# Fitting an Antibody to a Four-Helix Bundle

An asparagine at the end of a helix sits in the middle of this binding site, within reach of both antibody chains. It belongs to the target, a four-helix bundle protein from the bacterial candidate phyla. The binder is an antibody Fv. All structures and binding effects described here are computed, and none comes from experiment.

Target sequence: MFVFEKFPVYQLAEKLSRQIEDCVFNNPDIDFNIKNQLSRALTSITSNIAEGSGKFTGKDKKNFYIIARGSTHECVSLVKTLYNQKFINKEIYTSIYIDFETISKMLTGLIGAMMSR

Starting design: VH: EVQLQESGPSLVKPSQTLSLTCSVTGDSSIFALWSWIRKFPGNKLEYMGYITHNGKAYYHPSLKSRISITRDTSKNQYYLQLNSVTTEDTATYYCARNTTYYWGQGTSVTVSS VL: DIVLTQSPATLSVTPGDSVSLSCRASQSVHNYLHWYQQKSHESPRLLIKYASQSGSGIPSRFSGSGSGTDFTLSINSVETEDFGMYFCQQKMKLPLTFGGGTKLEIK

A model of the two together, with the target as the first chain:
Amino acid sequence: MFVFEKFPVYQLAEKLSRQIEDCVFNNPDIDFNIKNQLSRALTSITSNIAEGSGKFTGKDKKNFYIIARGSTHECVSLVKTLYNQKFINKEIYTSIYIDFETISKMLTGLIGAMMSR
Amino acid sequence: EVQLQESGPSLVKPSQTLSLTCSVTGDSSIFALWSWIRKFPGNKLEYMGYITHNGKAYYHPSLKSRISITRDTSKNQYYLQLNSVTTEDTATYYCARNTTYYWGQGTSVTVSS
Amino acid sequence: DIVLTQSPATLSVTPGDSVSLSCRASQSVHNYLHWYQQKSHESPRLLIKYASQSGSGIPSRFSGSGSGTDFTLSINSVETEDFGMYFCQQKMKLPLTFGGGTKLEIK
Repeated sequence: MFVFEKFPVYQLAEKLSRQIEDCVFNNPDIDFNIKNQLSRALTSITSNIAEGSGKFTGKDKKNFYIIARGSTHECVSLVKTLYNQKFINKEIYTSIYIDFETISKMLTGLIGAMMSR
Repeated sequence: EVQLQESGPSLVKPSQTLSLTCSVTGDSSIFALWSWIRKFPGNKLEYMGYITHNGKAYYHPSLKSRISITRDTSKNQYYLQLNSVTTEDTATYYCARNTTYYWGQGTSVTVSS
Repeated sequence: DIVLTQSPATLSVTPGDSVSLSCRASQSVHNYLHWYQQKSHESPRLLIKYASQSGSGIPSRFSGSGSGTDFTLSINSVETEDFGMYFCQQKMKLPLTFGGGTKLEIK
């Protein structure tokens, strides 16, 4: 088991990816282009956390965690678009929003820890 | 662990309404979509429709005039109603989660006089 | 409607053989193509999602490839438990459609 697999931020991102598969990717009425954008952004979060965990220096780790946080914000924007278009309800949107906000805060903390080193 | 169980009559007369229930245990996710699929004699599969977490249903165009998919989230149950059946509606009926990822055991329905 | 054409209709093999099953879509479904197995007297089981991603608990001998219109399910070293029906399904466009199936049977 790799160390990044134990990170709470990584586990939360994986949970969200499964939930978004259920309510977005499995809904054929949702446009392919937004699904594709959201899939790439979701993958970017977990990939950059994993890659950053494997870097030797705090500066290198920080750069990957910054990219992961940016991808988290992109996911929020895309999910908000789906909510405004009525493809997901308020209960689902609120749940996803809170979890992405938590991911963003965790990444911000990781980035800050790397800057002080 | 998700378990899906279809229930309803095994024999329905032509022109009557077929009503089936899908009972779900082990999963009450607000994120999932729920589907009805049928398999005809000869192994042809037809996707009948699904219901979203908004309670909005989507139907195969050939069935749209006589199909209804509804739900009762408090019972974790999903319902299929097919009106005005004919012998051509004889099939094994399945419910499924995430459109087709987890399938129930199926229930055989014969439409015959 | 998107038509999925599976070939061959029947494939007779000996356990240990490696085989490929074809699914061709009448228009692009990108990677929204999924594969299911249905053994006698059982419900369908998800094998491969999104053309190439393994379903939960699926043996590594099952793999999927392709995108757009041409898709392949490969079974490396068929086991006796693998005999049954195999269906492809597209989730790109409503109405959702299945292929006609390939029957994998013992030679």

Binder residues are labelled HC (heavy chain) or LC (light chain) and numbered sequentially along each chain, without an antibody numbering scheme. Unlabelled residues belong to the target. Each variant is built from and compared with the current lead, initially the starting design.

## Variant 1

HC Leu33, in CDR-H1, packs against target Asn26 and Asn27. HC His53, in CDR-H2, meets Cys23, Ile88 and Ile92, and LC Lys91, in CDR-L3, hydrogen-bonds to Asn26. The substitutions are HC Leu33 to Ile, HC His53 to Thr and LC Lys91 to Tyr.

Evaluated for binding, the set is predicted to be unfavorable and is dropped. HC Ile33 keeps only Asn27, LC Tyr91 packs against Asn26 without the hydrogen bond, and HC Thr53 loses steady contact, probably being too short. HC Phe31 also loses Gln19, and HC Tyr50 loses Pro28.

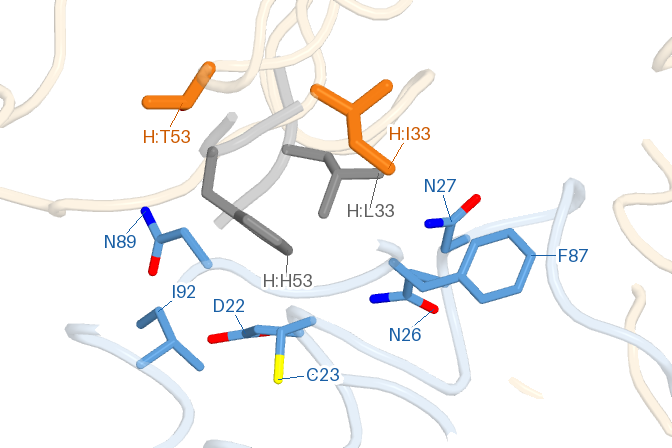
HC Leu33 to Ile and HC His53 to Thr near target Cys23, Asn26, Asn27 and Ile92, with old side chains gray, new ones orange and target residues blue. Each close-up shows one of several predicted models, with close polar atoms joined by dashes; the text counts only contacts that most of the models share.

## Variant 2

HC Asn54 (CDR-H2) hydrogen-bonds to the target backbone at Lys86 and Asn89. In CDR-L3, LC Met92 rests against Phe32 and LC Leu94 against Pro28. This variant changes HC Asn54 to Leu, LC Met92 to Asp and LC Leu94 to Tyr.

The model suggests far lower affinity, so the lead stands. No reliable binding geometry emerges, but leucine's side chain cannot replace the backbone hydrogen bonds, and aspartate seems a poor partner for an aromatic ring.

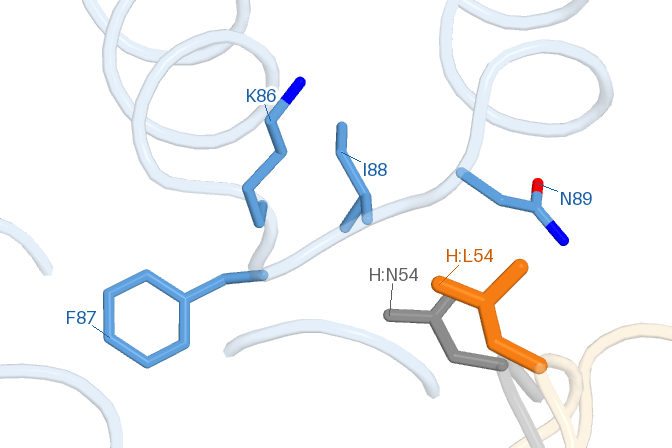
HC Asn54 to Leu, overlaid on the earlier pose beside target Lys86 through Asn89.

## Variant 3

HC Asn54 to Asp alters the same backbone contact. It comes with HC Arg97 to Asn, at a CDR-H3 position that forms a salt bridge with target Asp22.

The pair leaves a much weaker predicted binder, which is discarded. Its placement is uncertain. Aspartate lacks the amide's hydrogen-bond donor and asparagine lacks arginine's charge, so two polar anchors are probably lost together.

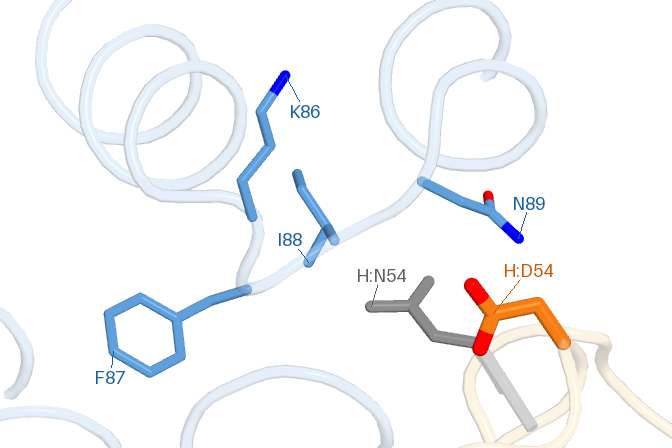
HC Asn54 to Asp, overlaid on the earlier pose beside target Lys86 through Asn89.

## Variant 4

HC Phe31 (CDR-H1) packs against target Gln19, Asp22, Cys23, Ile92 and Ile96, with a backbone hydrogen bond to Cys23. HC Tyr101 (CDR-H3) hydrogen-bonds to Asn26.

Introduce HC Phe31 to Leu and HC Tyr101 to Gly, and predicted binding hardly shifts, so the lead stays. HC Leu31 retains only Gln19 and Ile92, HC Gly101 makes no lasting contact, and HC Ile30 loses Ile92. The contacts do not explain why these losses cost so little.

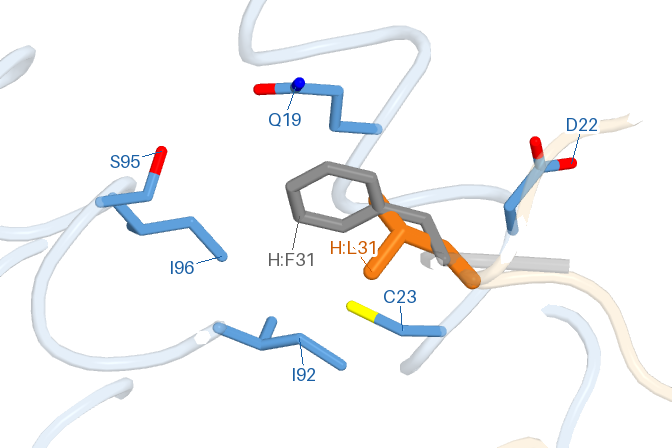
HC Phe31 to Leu among target Gln19, Cys23, Ile92 and Ile96.

## Variant 5

HC Phe31 to Asn and LC Leu94 to Tyr revisit the contacts around target Ile92 and Pro28. They join LC Tyr50 to Lys, where the CDR-L2 ring lies against Glu21.

The resulting complex is predicted to be far looser than the lead's, and is set aside. With no dependable structure, one can only infer that a small polar amide suits the isoleucine patch poorly. Any attraction between lysine and Glu21 appears insufficient to compensate.

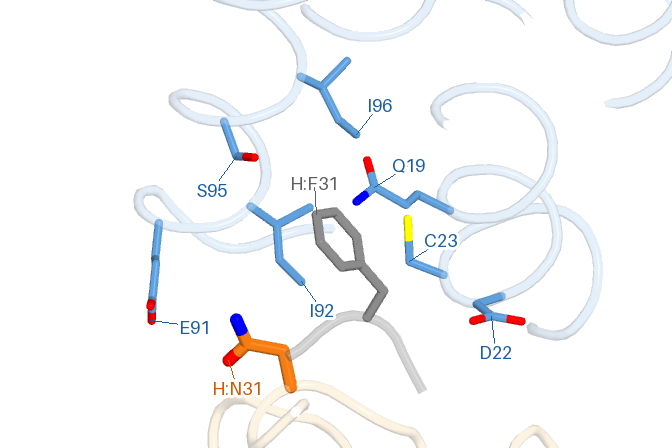
HC Phe31 to Asn, overlaid on the earlier pose near target Cys23, Ile92 and Ile96.

## Variant 6

LC Tyr32 (CDR-L1) packs against target Phe32, LC Tyr50 against Glu21 and LC Leu94 against Pro28. The substitutions are LC Tyr32 to Pro, LC Tyr50 to Asp and LC Leu94 to Ile.

The computed classification is strongly affinity-reducing, and none is kept. The binding mode is unresolved. Proline removes an aromatic surface and constrains the backbone, while aspartate may repel Glu21.

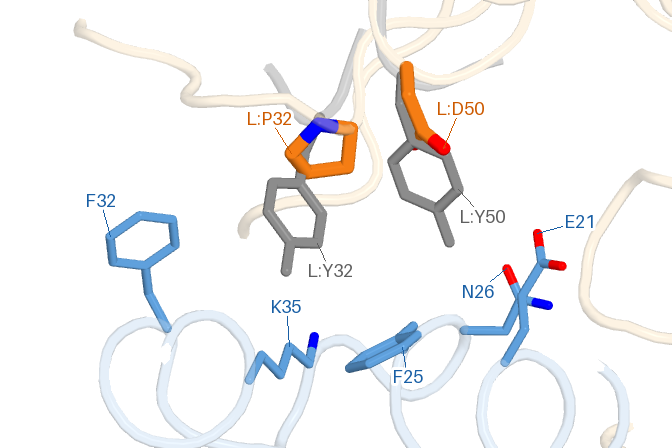
LC Tyr32 to Pro and LC Tyr50 to Asp, overlaid on the earlier pose near target Glu21, Phe32 and Lys35.

## Variant 7

HC Tyr50 (CDR-H2) hydrogen-bonds to target Asn27 and shares Pro28 with LC Leu96 (CDR-L3). LC His30 (CDR-L1) touches Phe32. This variant carries HC Tyr50 to Trp, LC His30 to Pro and LC Leu96 to Trp.

The predicted effect on binding is highly unfavorable, and the lead remains. The model cannot place the antibody with confidence. Two tryptophans may overcrowd Pro28, although the new proline could also distort CDR-L1.

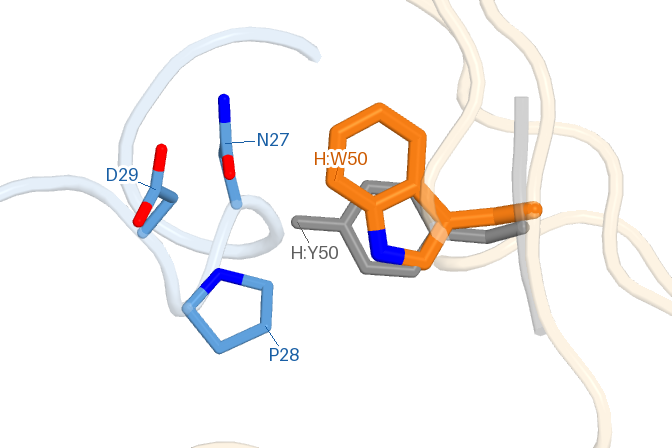
HC Tyr50 to Trp, overlaid on the earlier pose beside target Asn27, Pro28 and Asp29.

## Variant 8

HC Ser29 (CDR-H1) grazes target Asp22, framework residue LC Lys49 forms a salt bridge with Glu21, and LC Lys91 bonds to Asn26. The substitutions are HC Ser29 to Arg, LC Lys49 to Asn and LC Lys91 to Leu.

The model puts affinity far below the lead's, so these are dropped. No trustworthy complex results. Losing the charge opposite Glu21 and the donor opposite Asn26 is a plausible cause.

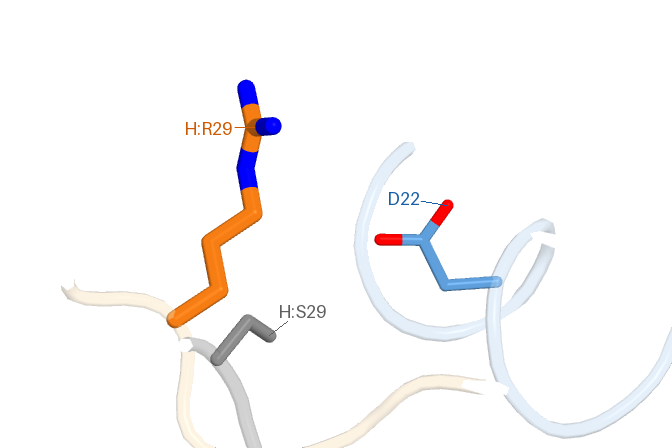
HC Ser29 to Arg, overlaid on the earlier pose near target Asp22.

## Variant 9

LC Lys91 to Asn and LC Leu94 to Ile change two CDR-L3 residues that touch target Asn26 and Pro28, respectively.

Together they leave a far weaker predicted binder, and the lead is unchanged. The pose is too uncertain to reveal why. Isoleucine branches closer to the backbone than leucine and may fit Pro28 less well, but neither substitution is isolated.

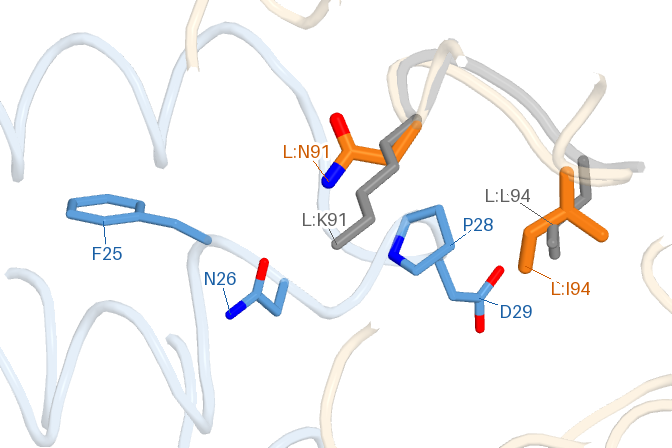
LC Lys91 to Asn and LC Leu94 to Ile, overlaid on the earlier pose near target Asn26 and Pro28.

## Variant 10

HC Phe31 covers the patch around target Ile92, HC Tyr101 bonds to Asn26, and LC Tyr50 lies against Glu21.

Introduce HC Phe31 to Met, HC Tyr101 to Phe and LC Tyr50 to Arg, and predicted binding declines steeply. The variant has no settled pose and is dropped. Since variant 4 tolerates changes at both HC positions, suspicion falls on the loss of the LC ring, though the replacements differ.

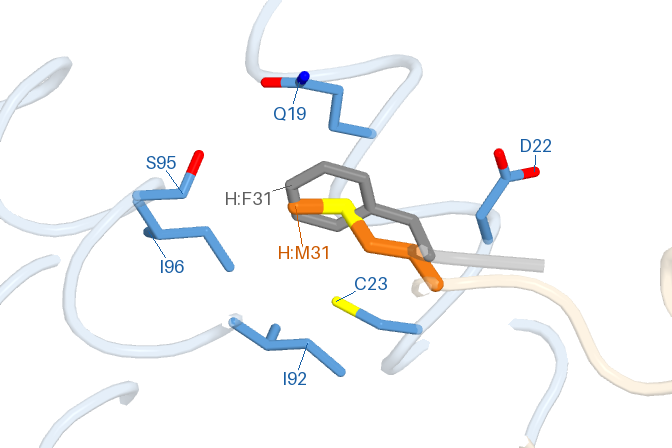
HC Phe31 to Met among target Gln19, Cys23, Ile92 and Ile96.

## Variant 11

LC Tyr50 to Leu and LC Leu96 to Gly shrink the side chains facing target Glu21 and Pro28.

This complex is expected to be much looser, and the lead holds. Its geometry is unreliable, but glycine probably leaves a gap beside Pro28, and leucine offers neither tyrosine's flat face nor its hydroxyl.

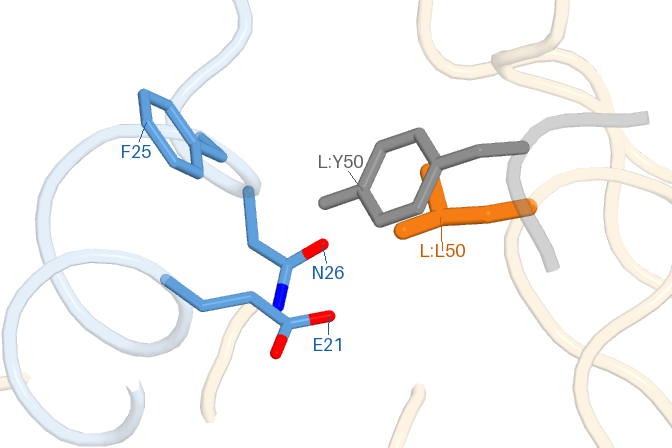
LC Tyr50 to Leu near target Glu21, Phe25 and Asn26.

## Variant 12

HC Thr99 (CDR-H3) brushes target Asn26, while LC Tyr32 packs against Phe32. The substitutions are HC Thr99 to Phe and LC Tyr32 to Gln.

The prediction classes the pair as sharply affinity-reducing, and it is discarded. No convincing arrangement is found. A bulky ring may crowd Asn26, and glutamine may cover Phe32 poorly.

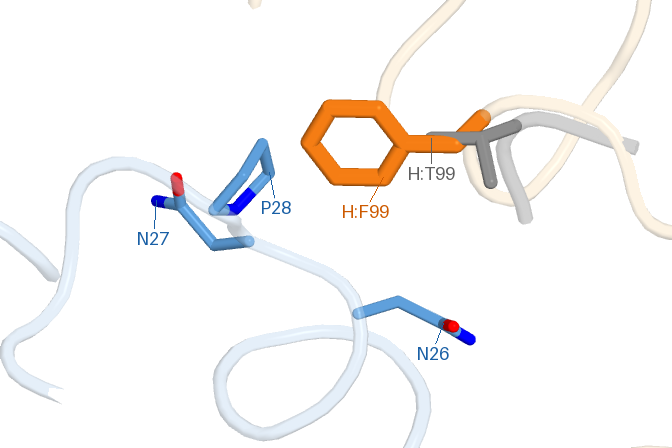
HC Thr99 to Phe near target Asn26, Asn27 and Pro28.

## Variant 13

HC Ile30 (CDR-H1) packs against target Glu91 and Ile92, HC Asn54 bonds to the backbone of Lys86 and Asn89, and LC Tyr50 meets Glu21. This variant combines HC Ile30 to Asp, HC Asn54 to Asp and LC Tyr50 to His.

The computed verdict on binding is very unfavorable, so the lead stays. The new residues only skim Ile92, Asn89 and Glu21, respectively, and HC His53 loses Cys23. The vanished backbone hydrogen bonds probably matter, as may the added negative charge near Glu91.

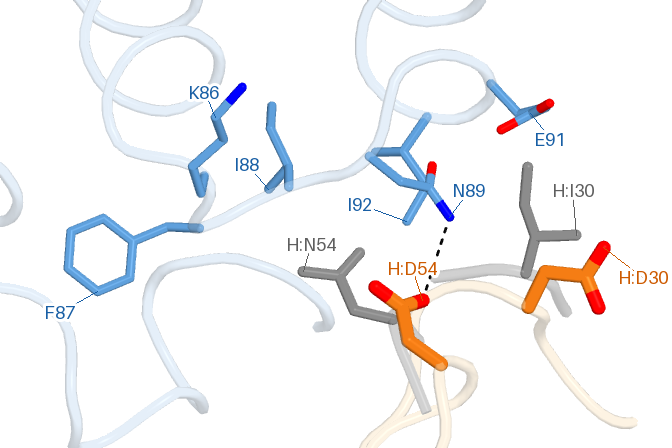
HC Asn54 to Asp and HC Ile30 to Asp near target Lys86, Asn89, Glu91 and Ile92.

## Variant 14

HC Tyr58 (CDR-H2) packs against and hydrogen-bonds to target Asp29. HC Asn98 (CDR-H3) touches Asn26, and HC Ile30 touches Glu91 and Ile92. The substitutions are HC Ile30 to Ser, HC Tyr58 to Lys and HC Asn98 to Thr.

The model suggests higher affinity, and all three enter the new lead. HC Lys58 keeps the packing and forms a salt bridge with Asp29, HC Thr98 still meets Asn26, and HC Ser30 merely grazes Ile92. The charge pair is the likeliest source of the gain, though it is not tested alone.

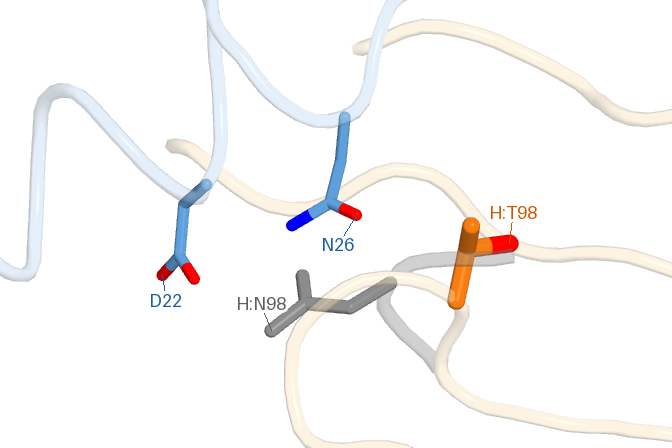
HC Asn98 to Thr near target Asp22 and Asn26.

## Variant 15

In the current lead, HC Ser29 lightly touches target Asp22, and LC Tyr32 packs against Phe32 and Lys35. This variant changes HC Ser29 to Arg and LC Tyr32 to Ser.

The pair leaves a weaker predicted binder and is not kept. HC Arg29 only brushes Gln19, without pairing with Asp22, and LC Ser32 loses steady contact. HC Tyr101 gains contacts with Glu21 and Asn26, while LC Tyr50 loses a hydrogen bond to Glu21. The missing ring beside Phe32 probably contributes, consistent with variants 6 and 12.

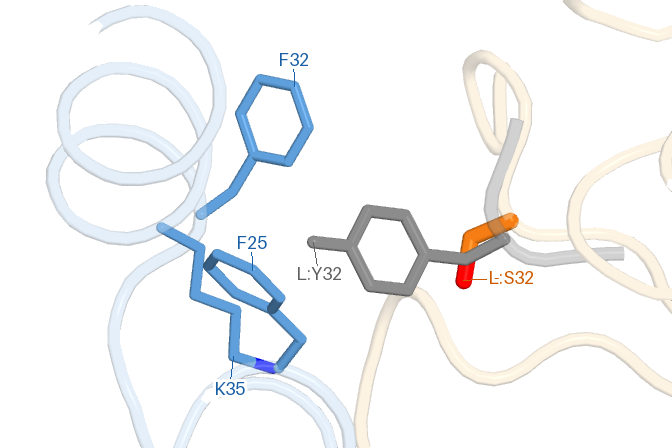
LC Tyr32 to Ser near target Phe25, Phe32 and Lys35.

## Variant 16

LC Lys91 now only skims target Asn26, Pro28 and Lys35, while LC Met92 packs against Phe32.

Introduce LC Lys91 to Asn and LC Met92 to Asn, and predicted binding improves, giving a new lead. LC Asn91 hydrogen-bonds to the backbone of Asn26, while LC Asn92 lightly touches Pro28 and Phe32. LC Tyr50 gains a hydrogen bond to Asn26, and HC Asn54 gains one to the Asn89 backbone. A short amide may fit here better than lysine. Variant 9 also carries LC Asn91, so its result may reflect LC Ile94 or the different background.

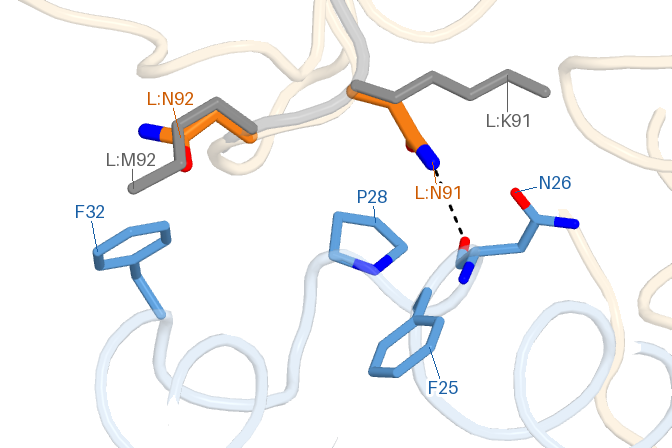
LC Lys91 to Asn and LC Met92 to Asn near target Asn26, Pro28 and Phe32.

## The resulting design

Variant 16 is the best overall, with a confidently modelled interface and far better predicted binding than the start. It carries HC Ser30, HC Lys58, HC Thr98, LC Asn91 and LC Asn92.

Final design: VH: EVQLQESGPSLVKPSQTLSLTCSVTGDSSSFALWSWIRKFPGNKLEYMGYITHNGKAKYHPSLKSRISITRDTSKNQYYLQLNSVTTEDTATYYCARTTTYYWGQGTSVTVSS VL: DIVLTQSPATLSVTPGDSVSLSCRASQSVHNYLHWYQQKSHESPRLLIKYASQSGSGIPSRFSGSGSGTDFTLSINSVETEDFGMYFCQQNNKLPLTFGGGTKLEIK

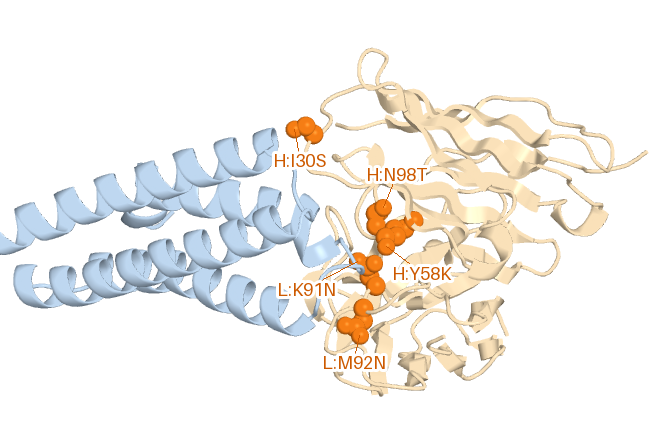
The final complex, with the target pale blue, the binder pale orange and side chains that differ from the start shown as orange spheres.

## What the target asks of a binder

The predictions favor positive charges opposite the target's acids: LC Lys49 at Glu21, HC Arg97 at Asp22 and HC Lys58 at Asp29. They favor compact polar residues, HC Thr99 and LC Asn91, around Asn26, with LC Tyr50 bridging that residue and Glu21. HC Asn54 supplies an amide for the backbone of Lys86 and Asn89.

The favored packing puts HC Phe31, or possibly leucine, and HC His53 against the patch around Ile92. LC Tyr32 and LC His30 cover Phe32, while HC Tyr50, LC Leu94 and LC Leu96 surround Pro28.

Because every variant combines substitutions, the cautions are inferences. The predictions argue against removing the salt bridges or the HC Asn54 amide, adding aspartate near target acids, changing the bulk or shape around Pro28, and replacing LC Tyr32 or LC Tyr50.